The target is a jacalin-type lectin domain-containing protein from unclassified Acidobacteriota, possibly a single domain of it: MQAQHHVPAATILSNWSDDPWTNGVQVDRMEDMEKLVVRTWNSIYEITIIEGRSGEILVRGGQFFPELTPARLTGATIGGCFCKMRGIYTGFRMEINANGQRTVTTPVRSIGILA

The starting binder is a nanobody, numbered sequentially rather than by an antibody scheme: EVQLQASGGGLVQAGGSLRLSCAASGRTFSIYAIAWFRQAPGKEREFVTAILWSGGITSYTDSVKGRFTISRDNAKNTVYLEMNSLKPEDTAVYYCATELDDYPDDMLYDDIKEYWGQGTQVTVSS

Co-folded model of the target and the binder:
């Protein structure tokens, strides 16, 4: 598993991965206040790590999070039959819990880390 | 609806090989990925390998890397798991599972449908 690099507003594409099954991050290994930009098939998610070990994040993106929202990242899933806890991986969906709702994104295309 | 049929299990000596098949029928053009899981007696079901249906990109759990190969034949709507250099610890019921790419938007988790095949027994004797 490879951690991603910084992705500033003028994105440096060399930090993105096109290998959907082998590239990802474990948010439980990231530091508080680190930021991710995650592109899915239909959306862009902005994620700030609040407490990585518990999966506590702030998230904006997709139809369920139009504004920055406190949430918990459960992990990476291909549906209901597999979940790599606290992970975000290309080729997998993200499962995110907020406001009593368990939500699942479209598949992740790429992941960038912002400083 | 999609139906999955796993087959190809059997008894084999350690060091031997088997080829498992997971044949899909129904709305197969909507398949996103097929994954293999296994469950040994008294243990939790564990992820083994997966393949993206459209891209052919694969992933493997560490204990099977270099020994197992997943592949697909889109013309037959079938995913294969070639298992080489088999060890007694590979003994398990093997299941294939999928989800459909019918979801153009984000979803509530409870609305996701998952599809599992019946398991096929693999027994590796020493």
């Amino acid at each position: 598993m490879q951690a991603q690099h910084h992705v500033p507003a003028a994105t440096i594409l060399s930090n993105w991965s096109d290998d959907p099954w082998t590239n990802g991050v474990q948010v439980d290994r990231m530091e508080d206040m680190e930021k991710l930009v995650v592109r899915t098939w239909n959306s862009i998610y902005e994620i700030t790590i609040i407490e990585g070990r518990s999966g506590e994040i702030l998230v904006r993106g997709g139809q369920f999070f139009p504004e920055l929202t406190p949430a918990r990242l459960t992990g990476a899933t291909i549906g209901g039959c597999f979940c790599k806890m606290r992970g975000i991986y290309t080729g997998f969906r993200m499962e995110i819990n907020a406001n009593g709702q368990r939500t699942v994104t479209t598949p992740v295309r790429s992941i960038g880390i912002l400083a | 609806e999609v139906q999955l049929q796993a087959s190809g299990g059997g008894l084999v000596q350690a060091g031997g090989s088997l080829r498992l098949s997971c044949a899909a029928s129904g709305r197969t053009f909507s398949i996103y990925a097929i994954a293999w899981f296994r469950q040994a007696p008294g243990k939790e079901r564990e992820f083994v390998t997966a393949i993206l249906w459209s891209g052919g990109i694969t992933s493997y759990t560490d204990s099977v890397k270099g020994r197992f190969t997943i592949s697909r034949d889109n013309a037959k709507n079938t995913v294969y798991l070639e298992m080489n250099s088999l060890k007694p610890e590979d003994t398990a019921v093997y299941y294939c599972a999928t989800e459909l790419d019918d979801y153009p938007d984000d979803m509530l988790y409870d609305d996701i449908k998952e599809y599992w095949g019946q398991g096929t027994q693999v027994t590796v004797s020493s």

The site spans target strands bearing Tyr45, Ile78, Phe82 and Arg102 to Val104, with loops bearing Trp21, Asn42, Gln63 and Phe64. The binder's CDR3 pairs backbone to backbone with target Arg102 and Val104, while its framework residues Phe37 and Phe47 rest on target Phe82. All structures and binding outcomes here are computed predictions, not measurements.

The first round makes p.Tyr32His in CDR1, where the tyrosine hydrogen-bonds to the backbone of target Gly91. As a result, predicted affinity holds, and the running best remains the starting design. Histidine gives up the bond and lies against target Ile78, apparently an even exchange.

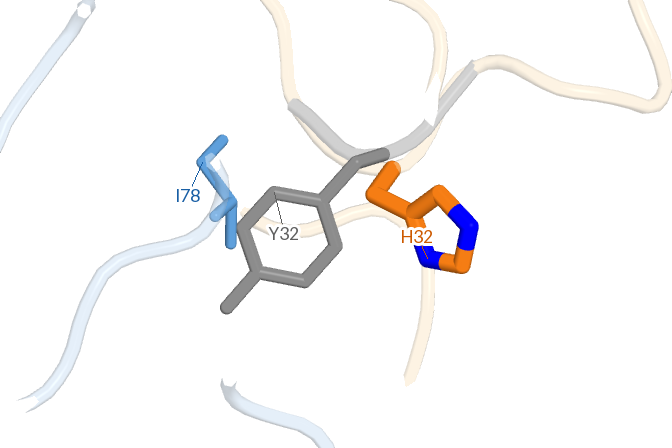
The p.Tyr32His change beside target Ile78, with the old side chain gray, the new one orange and the target blue. In every panel, a dashed line is a polar contact in that particular model; some don't hold up in repeat predictions, and the text doesn't count them.

Next, p.Asp105Tyr replaces a CDR3 aspartate that hydrogen-bonds to target Asn42. The variant is predicted to be neither stronger nor weaker, and is set aside. Tyrosine only grazes target Asn42, Gln63 and Thr106, and binder Asp106 loses its backbone bond to target Gln63. A new salt bridge from binder Lys65 to target Asp19 may compensate.

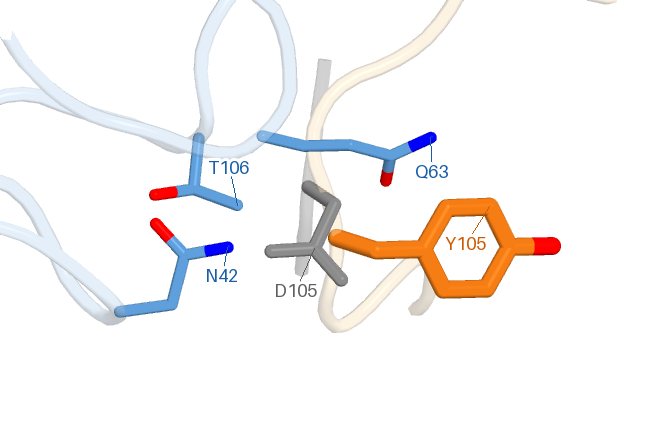
The p.Asp105Tyr change with target Asn42, Gln63 and Thr106.

The p.Asp105Glu change lengthens that same partner of target Asn42 while preserving its charge. Should it be made, predicted recognition continues essentially unaltered, so aspartate stays. The same two hydrogen bonds disappear, this time without a new salt bridge, which suggests that neither contributes much here.

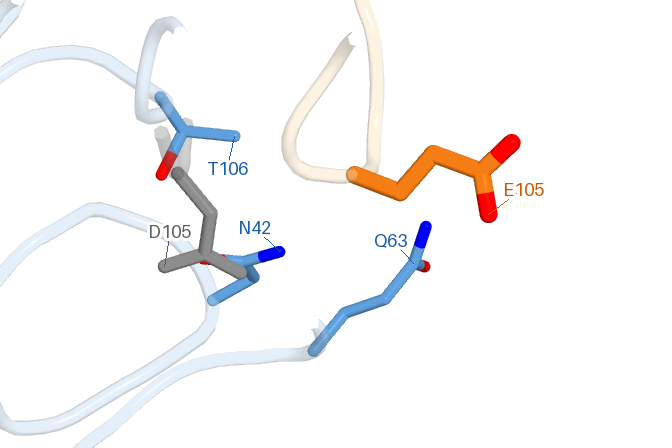
The p.Asp105Glu change near target Asn42, Gln63 and Thr106.

The next round combines p.Ile57Met + p.Pro104Gly + p.Asp106Thr + p.Glu114Tyr. In the binder, Ile57 has no steady contact, Pro104 skims target Asn42 and Thr106, and Glu114 lies on target Cys81. Binder Asp106 hydrogen-bonds to target Tyr45, Gln63 and Thr106. As a result of these changes, predicted affinity decreases, and they are dropped. No reliable binding pose emerges. Losing the well-connected aspartate is a plausible cause, but it is not isolated.

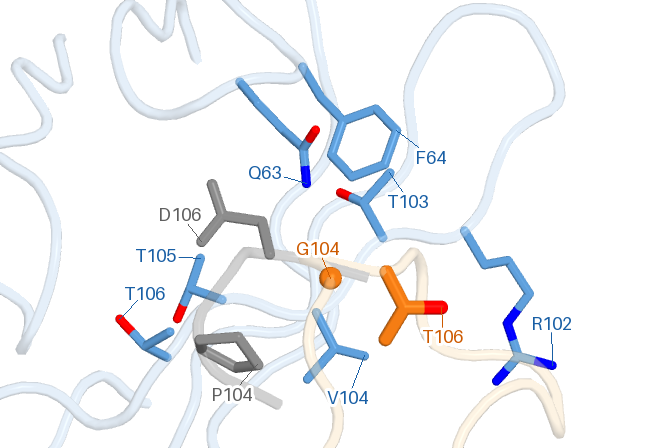
The p.Asp106Thr and p.Pro104Gly changes, laid onto the earlier pose, with target Gln63, Phe64 and Arg102 to Thr106.

The p.Tyr32Phe variant removes the hydroxyl from the residue that bonds to target Gly91. It is predicted to bind about as well as the running best, which stands. The ring settles against target Ile78, Gly91 and Phe92, while binder Leu108 leaves target Gln101. Nonpolar contact seems able to substitute for the bond.

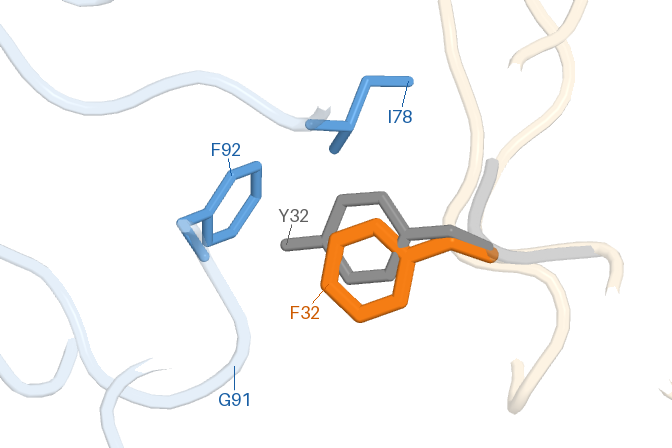
The p.Tyr32Phe change with target Ile78, Gly91 and Phe92.

In CDR2, p.Thr58Ser trims a residue with no lasting target contact. With this change, modelled recognition is much the same, and threonine is retained. Serine merely brushes target Trp21, so the methyl group probably matters little.

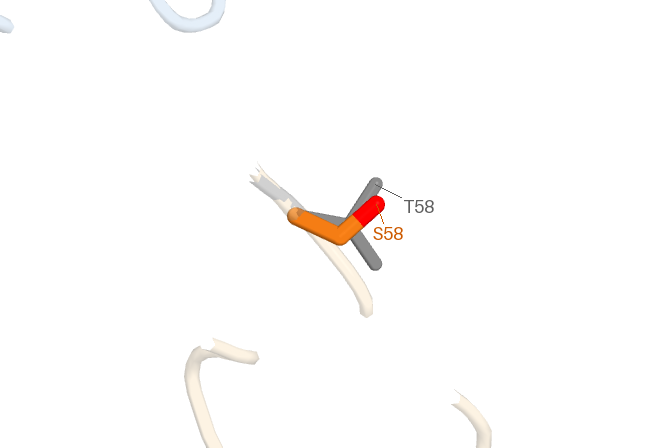
The p.Thr58Ser change, with no target residue close enough to draw.

The p.Met107Val change falls where CDR3 pairs its backbone with target Val104. As a result, predicted affinity increases, and the variant becomes the running best. The pairing is unchanged, so contacts do not explain the gain. Valine branches at its beta carbon and favors an extended backbone, which may prepare this segment to lie along the target strand.

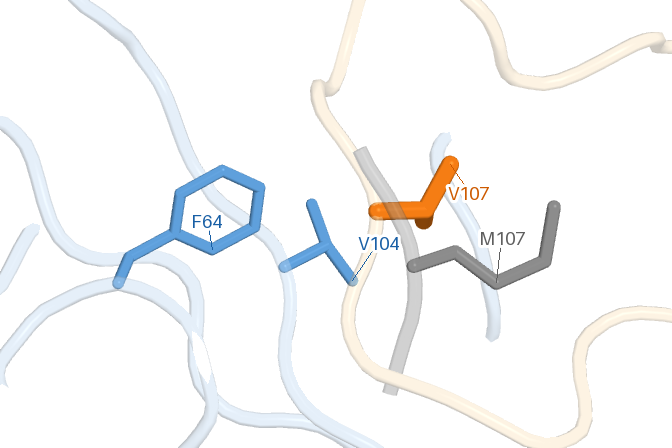
The p.Met107Val change beside target Phe64 and Val104.

The p.Ile57Ala + p.Leu108Gly variant shortens two side chains. In the current model, binder Ile57 touches target Trp16, Asp19 and Trp21, and binder Leu108 touches target Phe64 and Gln101. The variant is predicted to be neither the stronger nor the weaker binder, and is not kept. Alanine meets target Pro20 and Trp21, glycine makes only glancing contact, and binder Asp106 loosens its hold on target Gln63. Neither large side chain appears essential, although opposing effects could cancel.

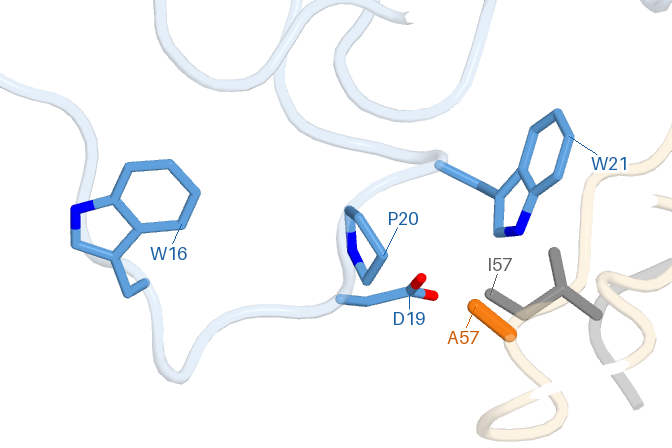
The p.Ile57Ala change with target Trp16, Asp19, Pro20 and Trp21.

The following round makes p.Asp106Glu + p.Tyr109Val. The aspartate bonds to target Tyr45, Gln63 and Thr106, while the tyrosine contacts target Gly80, Glu95, Arg102 and Val104. Should both be made, recognition is expected to improve, and this becomes the running best. Glutamate gives up target Thr106 but keeps Tyr45 and Gln63, adding a bond to target Asn42 and contact with Gly62. Valine retains backbone pairing with target Arg102 and contact with Glu95. Longer reach at one position and strand preference at the other could both help.

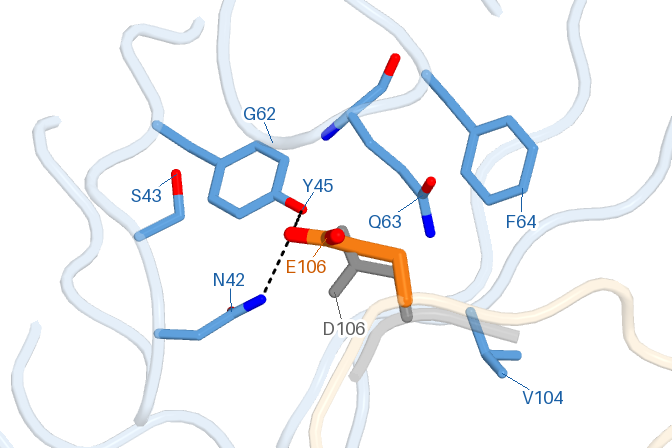
The p.Asp106Glu change among target Asn42, Tyr45, Gly62, Gln63 and Phe64.

The changes p.Tyr103Gln + p.Pro104Gly affect CDR3 residues that lightly touch target Thr106, as well as target Arg93 and Asn42 respectively. As a result, computed affinity decreases, and both are discarded. Glutamine finds no steady partner. The glycine backbone bonds to target Asn42, which binder Asp105 releases. Replacing rigid proline with flexible glycine may make the loop costlier to order.

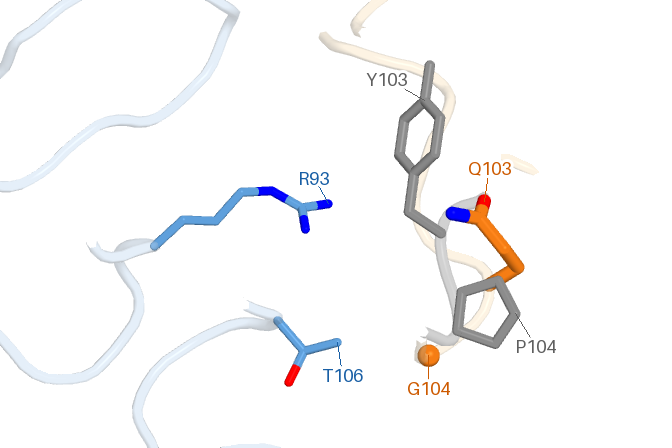
The p.Pro104Gly and p.Tyr103Gln changes near target Arg93 and Thr106.

The p.Phe29Ser variant alters a CDR1 residue that has no steady contact with the target. It is predicted to be the stronger binder and takes over as the running best. Serine makes no steady contact either, so the interface offers no explanation. An indirect effect on CDR1 shape is possible.

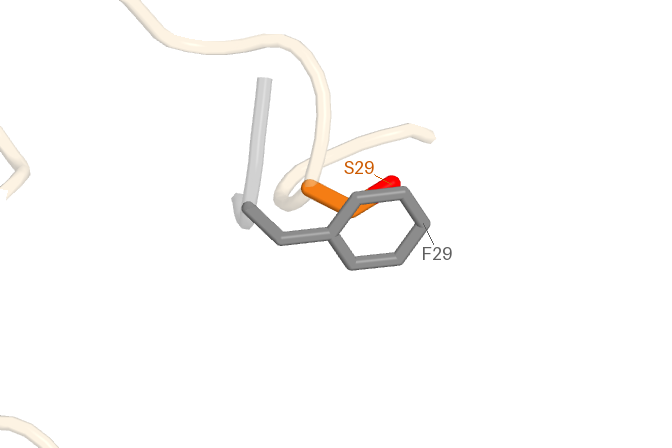
The p.Phe29Ser change, with no target residue near enough to show.

Next come p.Ser59Thr + p.Tyr103Ile. The CDR2 serine sits against target Trp21 and Phe92, and the tyrosine skims target Arg93 and Thr106. With these changes, predicted recognition deteriorates, and the running best stands. Threonine keeps only target Phe92, isoleucine remains peripheral, and binder Tyr32 gains target Trp41. The added methyl may fit poorly between the aromatic rings, or the tyrosine may have supported CDR3.

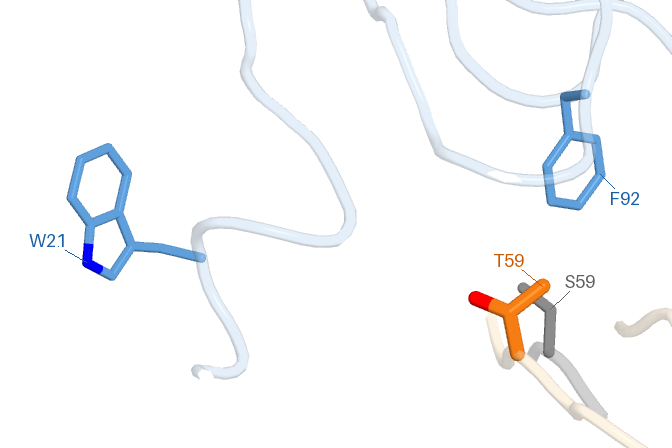
The p.Ser59Thr change beside target Trp21 and Phe92.

The next round joins p.Leu52Glu + p.Ser54Arg + p.Ile57Ser + p.Glu114Asn. Binder Leu52 lies on target Trp21, binder Ile57 now on target Pro20, and binder Ser54 has no steady partner. Binder Glu114 grazes target Gly79 and Gly80. As a result of the set, predicted affinity increases, giving a new running best. The new Glu52 and Ser57 both meet target Trp21, Asn114 rests on target Gly79, and Arg54 stays free. Binder Tyr32 gains target Trp21 and Trp41, and binder Ala35 gains target Ile78, though binder Ile112 leaves target Val104. Closer seating of CDR1 may explain the gain, which no single change can claim.

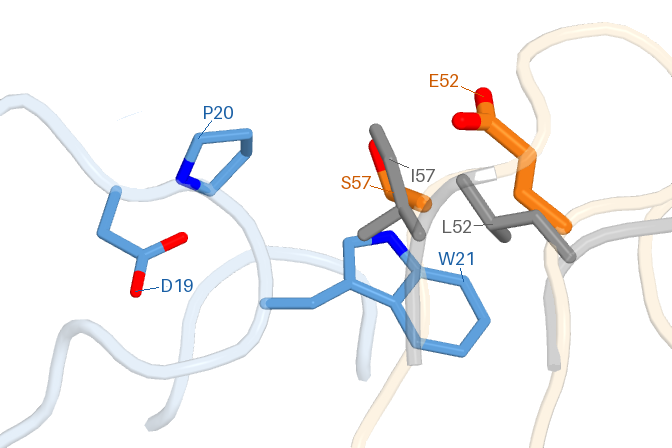
The p.Ile57Ser and p.Leu52Glu changes with target Asp19, Pro20 and Trp21.

The p.Asp105Ser + p.Val107Ser variant replaces the aspartate bonded to target Asn42 and the valine paired with target Val104. It is predicted to be much the weaker binder and is dropped. Strand pairing survives, but the Asn42 bond goes, along with contacts from binder Leu100, Asp101 and Glu106 to target Arg93, Trp41 and Tyr45 respectively. Since position 105 tolerated earlier changes, suspicion falls on the loss of valine and its strand preference.

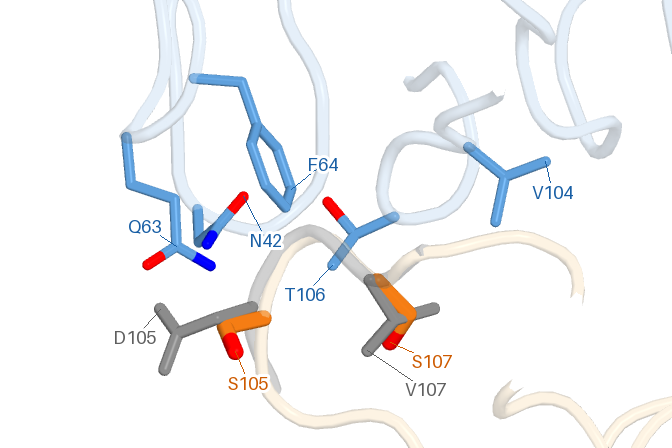
The p.Val107Ser and p.Asp105Ser changes with target Asn42, Gln63, Phe64, Val104 and Thr106.

Another round combines p.Tyr32Leu + p.Ala35Phe + p.Glu52Leu + p.Val107Leu. The tyrosine touches target Trp21, Trp41 and Pro107 and bonds to Gly91. The alanine meets target Ile78, the glutamate target Trp21, and the valine pairs with target Val104. Should all be made, recognition is expected to deteriorate sharply, so none is kept. The pose shifts. Binder Leu32, Phe35 and Leu52 converge on target Ile78, which binder Phe37 and Phe47 abandon, while binder Leu107 stays paired. The bulky Phe35 may wedge the surfaces out of register, though the other changes could contribute.

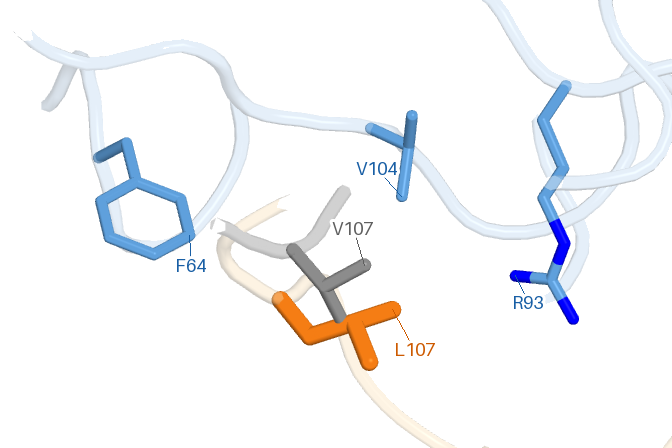
The p.Val107Leu change with target Phe64, Arg93 and Val104.

The pair p.Glu52Leu + p.Glu106Asp restores two starting residues. The first glutamate lies on target Trp21, and the second bonds to target Asn42, Tyr45 and Gln63. As a result, predicted affinity falls steeply, and both glutamates stay. Leucine has no steady contact, and aspartate trades target Asn42 for Thr106. Binder Tyr32 loses both target tryptophans and binder Ala35 loses target Ile78. At least one glutamate therefore seems important to the present fit.

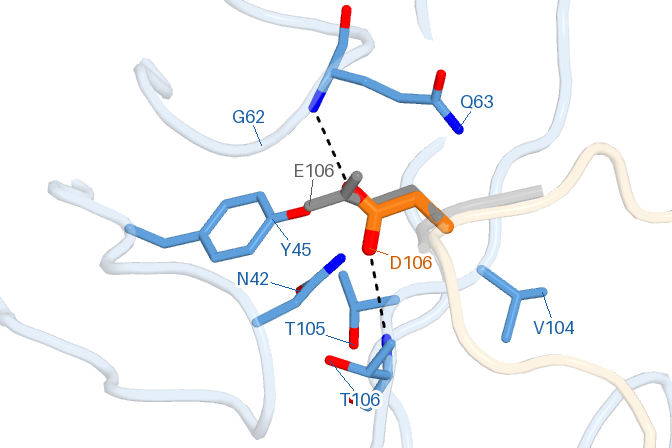
The p.Glu106Asp change among target Asn42, Tyr45, Gly62, Gln63 and Thr106.

The p.Ala50Phe + p.Ile51Leu + p.Ser57Ala + p.Tyr103Asp variant alters three CDR2 residues at target Trp21, of which the isoleucine only brushes it, and the CDR3 tyrosine near target Arg93 and Thr106. It is predicted to be a far weaker binder and is set aside. Phenylalanine reaches target Ile78, Gly91 and Phe92, but all three CDR2 positions lose target Trp21, as does binder Ala33. Binder Ala35 and Phe47 lose target Ile78, and the aspartate stays marginal. The new ring probably takes room needed for close packing, although its effect is not isolated.

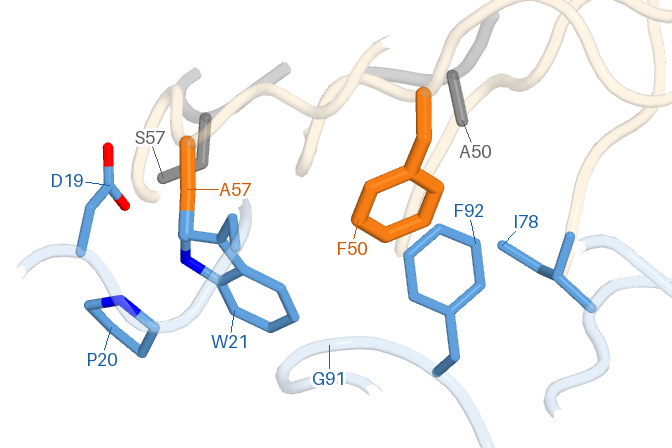
The p.Ala50Phe and p.Ser57Ala changes with target Trp21, Ile78, Gly91 and Phe92.

The changes p.Ser59Thr + p.Ile112Ser replace the serine against target Trp21 and Phe92 and the CDR3 isoleucine against target Arg93. With both made, modelled recognition deteriorates greatly, and the running best stands. Threonine again keeps only one ring, now target Trp21, and the new serine has no steady partner. Some contacts form elsewhere, but binder Phe47, Ser57 and Asp101 lose target Phe92, Trp21 and Trp41 respectively. Crowding at 59 and lost nonpolar cover at 112 are both plausible causes.

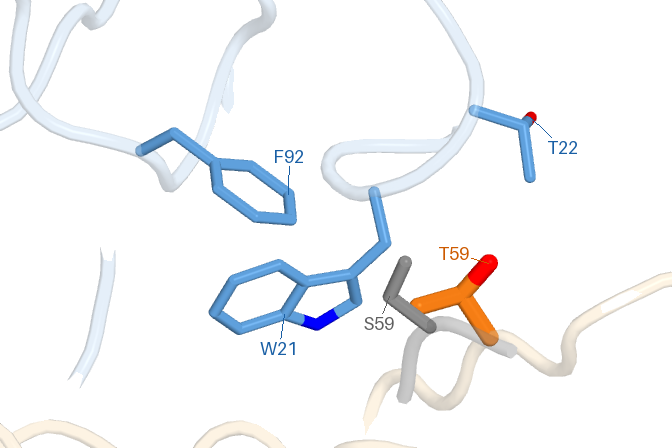
The p.Ser59Thr change with target Trp21, Thr22 and Phe92.

The best design overall carries p.Phe29Ser + p.Leu52Glu + p.Ser54Arg + p.Ile57Ser + p.Asp106Glu + p.Met107Val + p.Tyr109Val + p.Glu114Asn. It has a confidently modelled interface and is predicted to bind far better than the start: EVQLQASGGGLVQAGGSLRLSCAASGRTSSIYAIAWFRQAPGKEREFVTAIEWRGGSTSYTDSVKGRFTISRDNAKNTVYLEMNSLKPEDTAVYYCATELDDYPDEVLVDDIKNYWGQGTQVTVSS

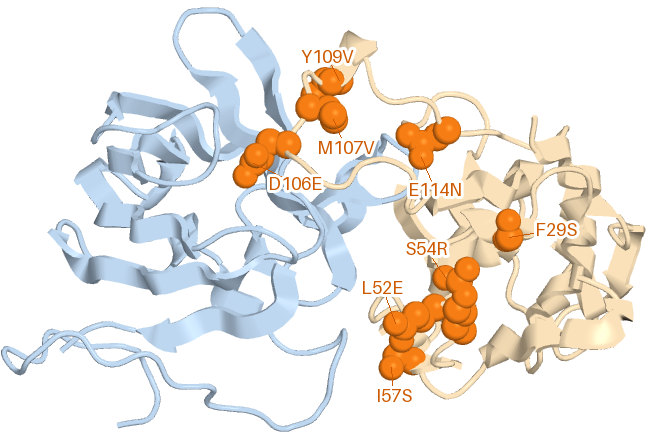
The final complex, with the target pale blue, the binder pale orange and the changed side chains as orange spheres.

The predictions favor a CDR3 that pairs with target Arg102 and Val104 through binder positions 109 and 107. Valine suits both, with direct evidence only at 107. They favor glutamate at binder 106, long enough to bond to target Asn42, Tyr45 and Gln63. Binder Glu99 forms a salt bridge with target Arg93, which binder Ile112 also covers.

Around target Trp21, Ile78 and Phe92, the favored binder surface has small residues at 33, 35, 50, 57 and 59, glutamate at 52, and aromatic rings at 32, 37 and 47. Serine is preferred to phenylalanine at binder 29, for reasons the contacts do not reveal.

The binder changes to avoid, each implicated only in combination, are large rings at 35 or 50, threonine at 59 or 106, glycine at 104, serine or leucine at 107, serine at 112 and replacement of Tyr103. Added hydrophobic bulk is no guarantee of better predicted binding: this target appears to prefer a close fit and a loop already shaped to join its strand.